# Designing a minibinder against a TfoX/Sxy family protein

The target is a TfoX/Sxy family protein: MAYDEGTAARVRRLLAGQRHVAEKKMMGGLCFMVDNVMCCTISGRGGMLFRVGPEAHAGMLKKPHTSPMEMRGRIMTGFVRVSDEGTRTEAGLRVWVKRALDFVATMPAKPPAKKAAPRTAAPTSTKAKAPPRGRVRTGLRR

The starting binder is: QDFEDFDEGNPDILLAILFMIYDDMDNPSPEILRDFGELMEALEDEDVKEAARVVKRLIRRYKAQ

Predicted structure:
Amino acid sequence: MAYDEGTAARVRRLLAGQRHVAEKKMMGGLCFMVDNVMCCTISGRGGMLFRVGPEAHAGMLKKPHTSPMEMRGRIMTGFVRVSDEGTRTEAGLRVWVKRALDFVATMPAKPPAKKAAPRTAAPTSTKAKAPPRGRVRTGLRR
Amino acid sequence: QDFEDFDEGNPDILLAILFMIYDDMDNPSPEILRDFGELMEALEDEDVKEAARVVKRLIRRYKAQ
């Protein structure tokens, strides 16, 4: 089967403000990557999977229409399945997409393609670039 | 389906492939179930090279079914 195209259009709209969104079509499903990090997927068999992270995991499973992602009796911590009912409304889907984006925003945006050897690179003195820790320096809050 | 050009150095791509294959199968063979377990372990160990190796084997077995 194939993923629900209507749901995909809704997710695209919710992600329109993100800069680096990539879609990977796999096995009739659709995976949304944000900054090279998996954010959520639409199953070809119905429902979605959201990456909420290990700390939010248990609390998110208390929400309605959720179930753990379980493989061979092992729960995949940090991932929550949400049935079609849980994402049917715009508000429902929006909340879940925001939960996933909130977690992805906490992940280090390090490029996976590192150079040569791990640490034989130049001295650390060349590492003093772009020290603006996360552009939260808007000057208005905190 | 379409596994030709995946970034095998990106563990999130490998994880997405795991979820998509798992979600697509009703009755996976014992070999595929073993591949799922090995892949989950490699990803938890952050052994991306091993995870990529297992993903390629999983894809091959999946396509053969």
């Amino acid at each position: 089967m194939a993923y629900d195209e209507g749901t995909a259009a809704r997710v695209r709209r919710l992600l329109a403000g993100q800069r680096h969104v990539a879609e990977k079509k796999m096995m009739g499903g659709l995976c949304f990557m944000v900054d090279n990090v998996m954010c959520c997927t639409i199953s070809g068999r119905g429902g979605m999977l959201f990456r909420v992270g290990p700390e939010a995991h248990a609390g998110m499973l208390k929400k309605p229409h959720t179930s753990p992602m379980e493989m061979r009796g092992r729960i995949m911590t940090g991932f929550v399945r949400v049935s079609d009912e849980g994402t049917r409304t715009e508000a429902g889907l929006r909340v879940w997409v925001k939960r996933a984006l909130d977690f992805v925003a906490t992940m280090p945006a390090k490029p996976p393609a590192k150079k040569a050897a791990p640490r034989t690179a130049a001295p650390t003195s060349t590492k003093a670039k772009a020290p603006p820790r996360g552009r939260v320096r808007t000057g208005l809050r905190r | 389906q379409d596994f030709e050009d995946f970034d095998e150095g990106n563990p999130d791509i490998l994880l997405a492939i795991l979820f998509m294959i798992y979600d697509d199968m009703d009755n996976p063979s014992p070999e595929i179930l073993r591949d799922f377990g090995e892949l989950m372990e490699a990803l938890e160990d952050e052994d991306v090279k091993e995870a990529a190796r297992v993903v390629k084997r999983l894809i091959r077995r999946y396509k053969a079914q």

All structures and binding effects here are predictions drawn from computer-modelled interfaces, not measurements.

## Around the binder's first two helices

What happens when the binder's phenylalanine 36 is changed to tryptophan? Predicted binding is about the same, so the starting design remains the baseline. Phe36 only grazes target Arg72, whereas Trp36 rests against target Met71. The binder shifts, and its Leu18 and Phe19 lose Met71, possibly cancelling the gain.

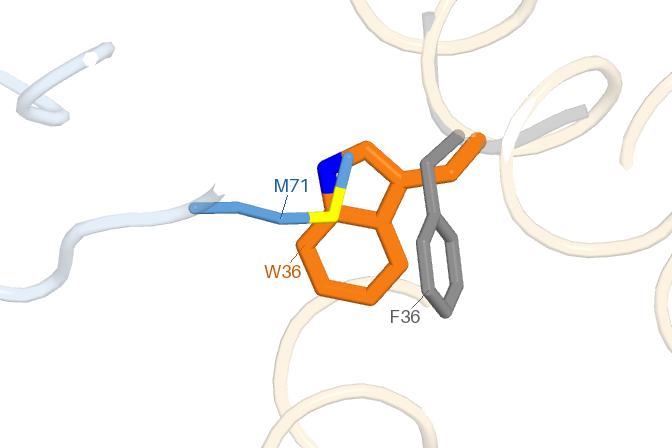
Phenylalanine 36 (gray) to tryptophan (orange), with target Met71 (blue). Dashes in these pictures mark polar contacts in a single prediction; a bond that most other predictions lack is treated as absent in the text.

Does reversing a charge, aspartate 24 to arginine, matter? The swap is predicted to be neutral and is not kept. Both side chains touch target Met27. In a shifted pose, a hydrogen bond to that residue's backbone replaces one from the binder's backbone to target Arg45, apparently an even trade.

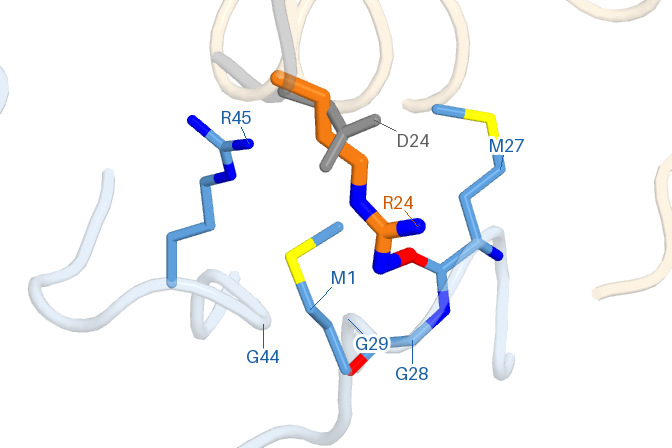
Aspartate 24 to arginine, near target Met27, Gly28 and Arg45.

How does aspartate 12 to isoleucine fare? It scores below the baseline. Asp12 forms a salt bridge with target Arg51 and a hydrogen bond to the backbone of target Met38. The mutant cannot be placed reliably, but a hydrocarbon side chain would plausibly leave Arg51 without a polar partner.

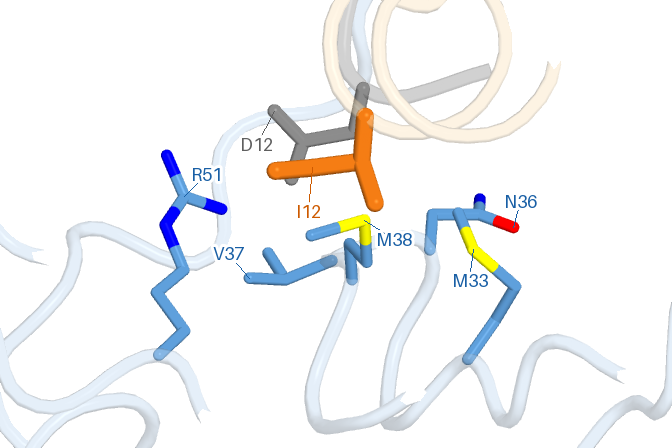
Aspartate 12 to isoleucine, overlaid on the baseline pose near target Met38 and Arg51.

What about methionine 40 to arginine? This mutant is predicted to bind more tightly and becomes the baseline. Met40 lies against target Met71, Arg74 and Met76; Arg40 keeps the latter two, while binder Ile13 gains target Met26. A positive charge beside Arg74 would ordinarily be unfavorable, so the contacts do not readily explain the gain.

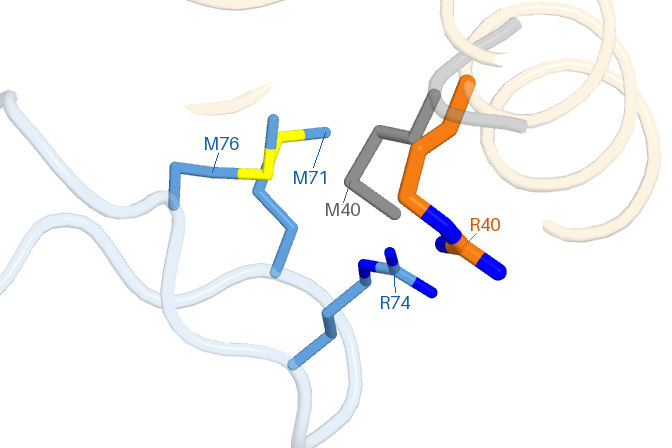
Methionine 40 to arginine, with target Met71, Arg74 and Met76.

## The edges of the interface

Does removing a hydroxyl, tyrosine 62 to phenylalanine, make a difference? It is expected to reduce affinity, and Tyr62 stays. Either ring reaches target Met27 from the binder's third helix, leaving the cause unclear.

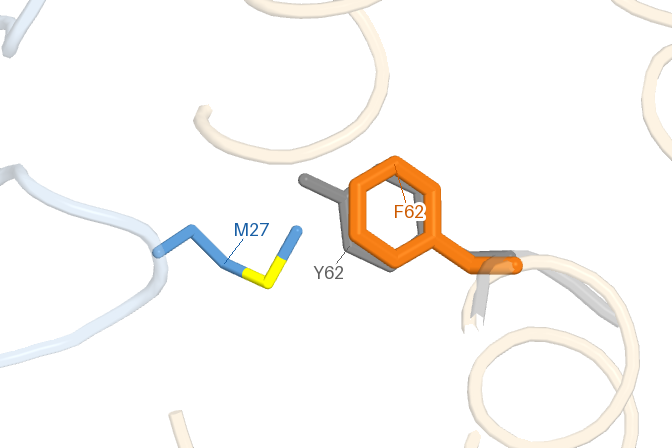
Tyrosine 62 to phenylalanine, beside target Met27.

And aspartate 7 to glutamate, in the binder's opening loop? The mutant scores level with the baseline, which stands. Asp7 merely brushes target Ala113, and Glu7 target Asn36, so neither seems to contribute much.

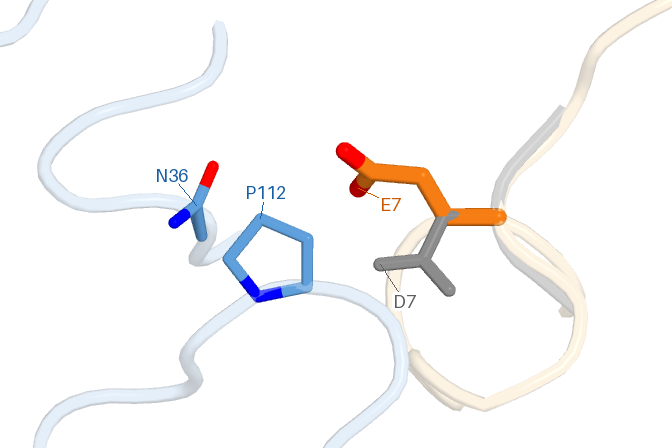
Aspartate 7 to glutamate, with target Asn36 and Pro112.

## Along the first helix

What comes of combining leucine 18 to lysine, aspartate 23 to glycine and aspartate 26 to leucine? Predicted binding is weaker, and the pose is uncertain. In the baseline, Leu18 touches target Met71, Asp23 pairs with target Ser43 and Arg81, and Asp26 with target Arg45. Lost salt bridges, a charge on a greasy patch or a helix loosened by glycine could each be responsible.

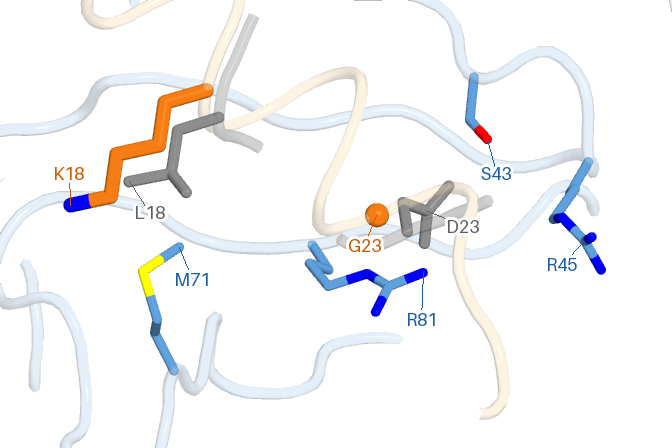
Aspartate 23 to glycine and leucine 18 to lysine, with target Ser43, Arg45, Met71 and Arg81.

How does the target take to tyrosine 22 to histidine? The swap is expected to enhance affinity and joins Arg40 in the baseline. Tyr22 hydrogen-bonds to the target backbone at Glu70 and Arg72; His22 gives up those bonds and nestles against target Met69 and Met71. The smaller ring may simply fit this surface better.

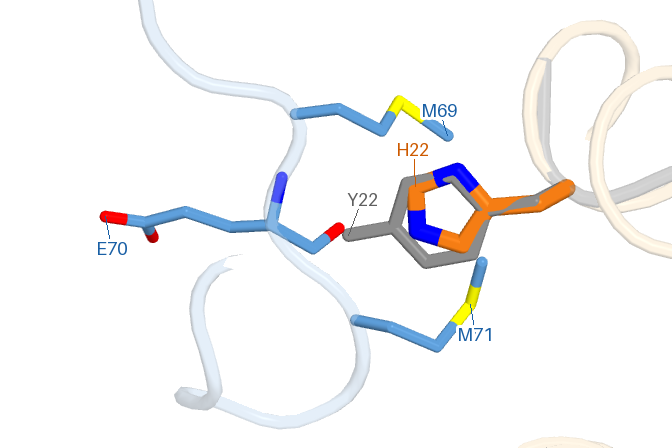
Tyrosine 22 to histidine, beside target Met69, Glu70 and Met71.

What does phenylalanine 19 to isoleucine do? Predicted affinity hardly changes, so the baseline keeps Phe19. Its ring sits among target Met38, Leu49, Met69, Met71, Met76 and Phe79. Ile19 loses Met71 and Met76 as the binder shifts but holds the rest, suggesting that a smaller hydrophobic group suffices.

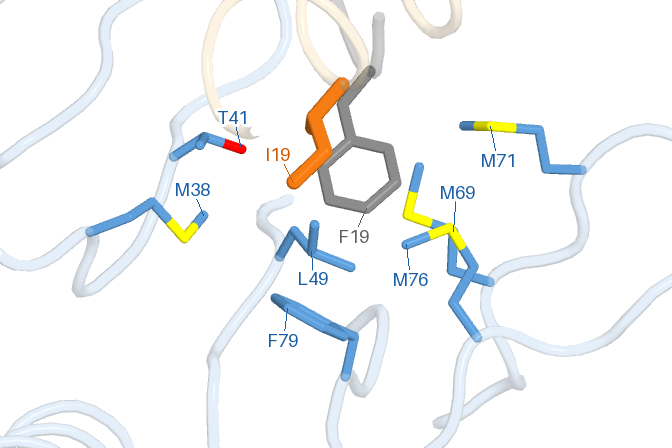
Phenylalanine 19 to isoleucine, among target Met38, Leu49, Met69 and Phe79.

What if isoleucine 17 to leucine, phenylalanine 19 to methionine and leucine 43 to phenylalanine come together? The mutant scores far below the baseline and has no dependable pose. Beforehand, Ile17 touches target Met26, Phe19 fills the hydrophobic patch, and Leu43 makes no lasting target contact. All stay nonpolar, so shape or the binder's own packing may be at fault, though no single swap can be blamed.

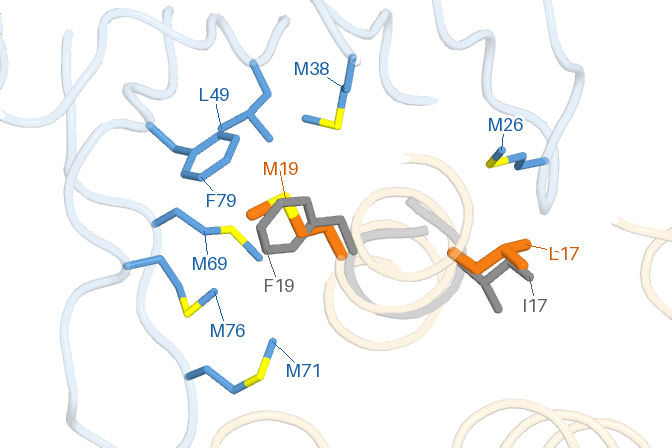
Phenylalanine 19 to methionine and isoleucine 17 to leucine, with target Met26, Met38 and Phe79.

Where does aspartate 12 to asparagine lead? It is predicted to be neutral, leaving the baseline unchanged. Salt bridges to target Arg51 and Lys110 disappear, but Asn12 hydrogen-bonds to Arg51 and the target backbone at Asn36 and Met38. Set beside the isoleucine mutant, this suggests that hydrogen bonding matters more here than charge.

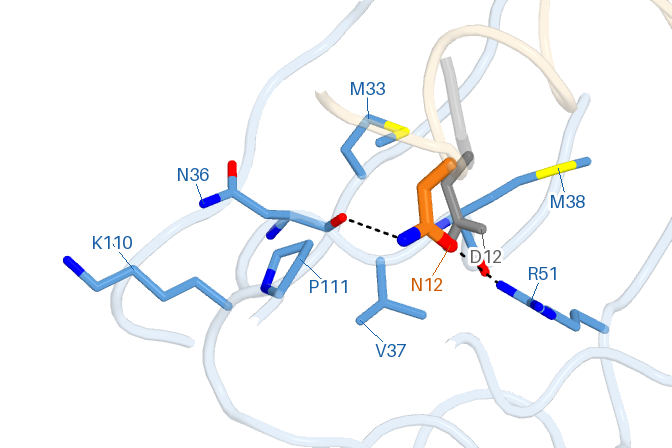
Aspartate 12 to asparagine, with target Asn36, Met38, Arg51 and Lys110.

How do isoleucine 13 to valine, leucine 15 to phenylalanine and arginine 34 to alanine fare together? The mutant is predicted to bind more weakly. Ile13 leans on target Lys24 and Met33, while the shorter valine only skims target Met26 and Met33. Phe15 keeps target Phe79 but trades Met38 for Met76, and position 34 scarcely reaches target Arg72 either way. Looser packing at 13 is one possible cause.

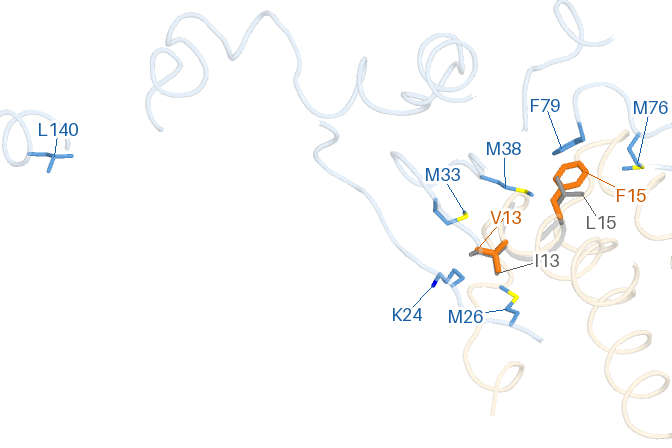
Leucine 15 to phenylalanine and isoleucine 13 to valine, with target Lys24, Met33, Met76 and Phe79.

What about aspartate 12 to asparagine, phenylalanine 19 to isoleucine and isoleucine 21 to alanine at once? Predicted binding is far stronger, and all three enter the baseline. Asn12 hydrogen-bonds to target Arg51, Ile19 occupies the hydrophobic patch, and Ala21 still touches target Met27. The binder shifts, bringing its Met20 against target Lys24 and its Asp24 into a hydrogen bond with target Ser43. Smaller side chains may let the helix settle differently. The first two swaps are each predicted to be neutral, but Ala21 is untested alone, so the credit belongs to the combination.

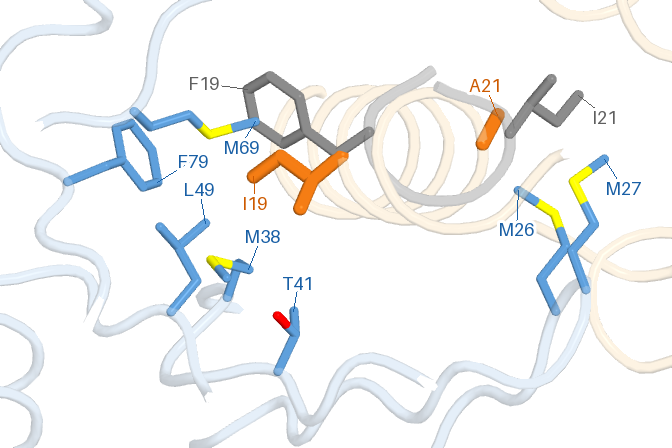
Phenylalanine 19 to isoleucine and isoleucine 21 to alanine, with target Met27, Met38, Leu49 and Phe79.

What follows from asparagine 10 to glutamine, leucine 18 to isoleucine and methionine 20 to leucine? Together they are predicted to be strongly deleterious, and no trustworthy pose emerges. The baseline's Asn10 barely reaches target Asn36, but Leu18 meets target Met71, and Met20 stretches across target Lys24, Met26, Leu30 and Cys31. Branched leucine may fit poorly where flexible methionine lies, although the other swaps could contribute.

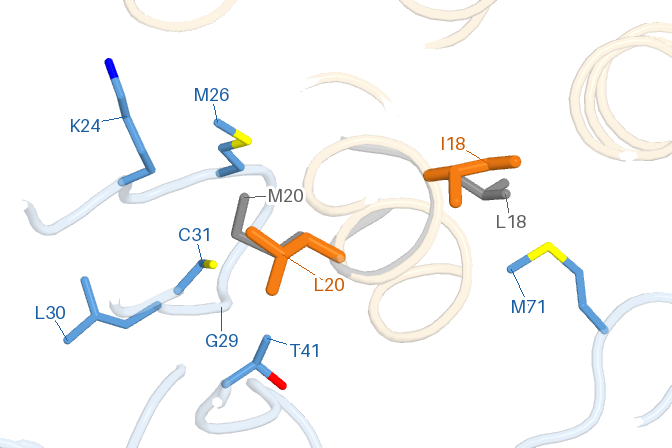
Methionine 20 to leucine and leucine 18 to isoleucine, with target Met26, Cys31 and Met71.

## The target loop around Met71 and its neighbors

What does adding a hydroxyl, phenylalanine 36 to tyrosine, do? It is expected to reduce affinity sharply. The ring moves from target Arg72 to Met71, and the shifted binder loses its Met20 contact with target Lys24 and its Asp24 bond to target Ser43. Tryptophan also reaches Met71, with no predicted penalty in the starting design, so the cost may lie in disturbing this newer pose.

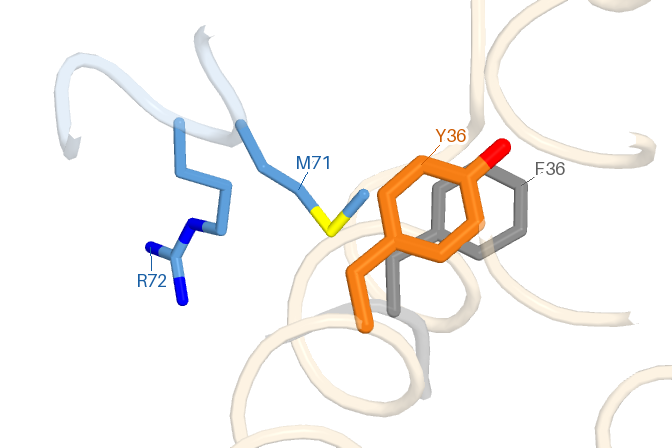
Phenylalanine 36 to tyrosine, with target Met71 and Arg72.

What if isoleucine 19 returns to phenylalanine, alanine 21 to isoleucine and arginine 40 to methionine? This mutant scores far below the baseline. Phe19 regains target Met71 and Met76, Ile21 keeps target Met27, and Met40 loses target Met76. As the pose shifts, binder Ala16 leaves target Cys31. Bulkier side chains may seat the helix less well, but their effect is entangled with that of position 40.

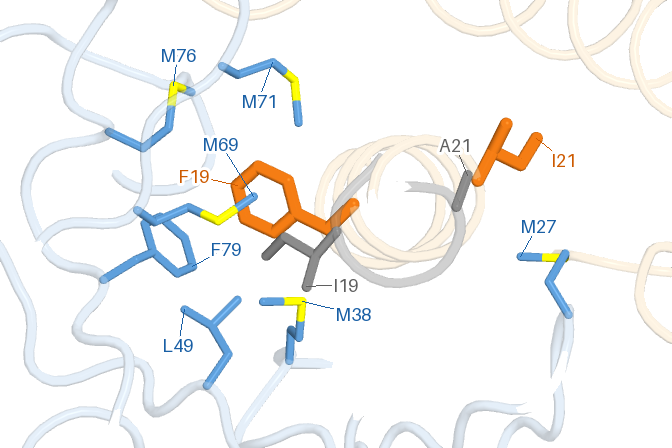
Isoleucine 19 to phenylalanine and alanine 21 to isoleucine, with target Met27, Met71 and Met76.

And arginine 40 to methionine alone? Predicted binding is weaker, so Arg40 stays. Met40 keeps target Met71 and Arg74 but not Met76, and the binder's Met20 and Asp24 lose target Lys24 and Ser43, respectively. Arginine thus scores above methionine in two backgrounds, despite the neighboring positive charge.

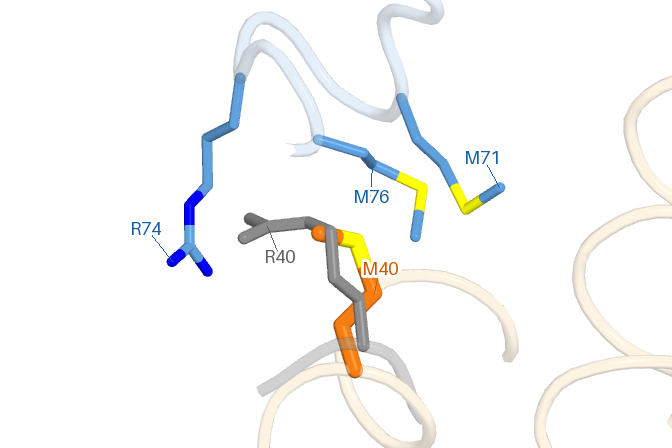
Arginine 40 to methionine, with target Met71, Arg74 and Met76.

## The whole interface

The best design carries Asn12, Ile19, Ala21, His22 and Arg40. Its interface is modelled with confidence, and it is predicted to bind far more tightly than the starting binder.

Its sequence is: QDFEDFDEGNPNILLAILIMAHDDMDNPSPEILRDFGELREALEDEDVKEAARVVKRLIRRYKAQ

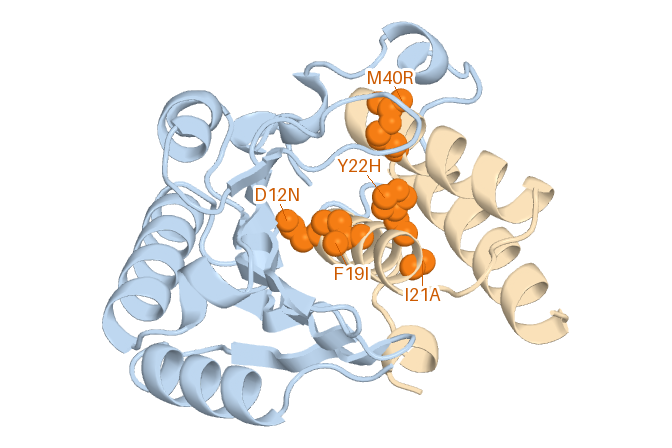
The final complex, with the target pale blue, the binder pale orange and changed side chains as orange spheres.

The predictions favor a binder helix that lays a hydrophobic face on this methionine-rich target. Binder Ile19 meets target Met38, Leu49, Met69 and Phe79, while flexible binder Met20 covers target Met26 and Cys31. The binder's Ile13, Leu15, Ile17 and Leu18 complete that face. Fit appears to count for more than bulk: histidine is favored at 22, as is the combination of Asn12, Ile19 and Ala21.

Around that face, the models favor polar partners: a hydrogen-bonding side chain at 12 for target Arg51, and aspartates at 23, 24 and 26 for target Arg81, Ser43 and Arg45. They also favor keeping the binder's Phe36, Arg40 and Tyr62. They argue against isoleucine at 12, tyrosine at 36 and phenylalanine at 62, and against assuming that several conservative swaps in and around the hydrophobic face will be harmless.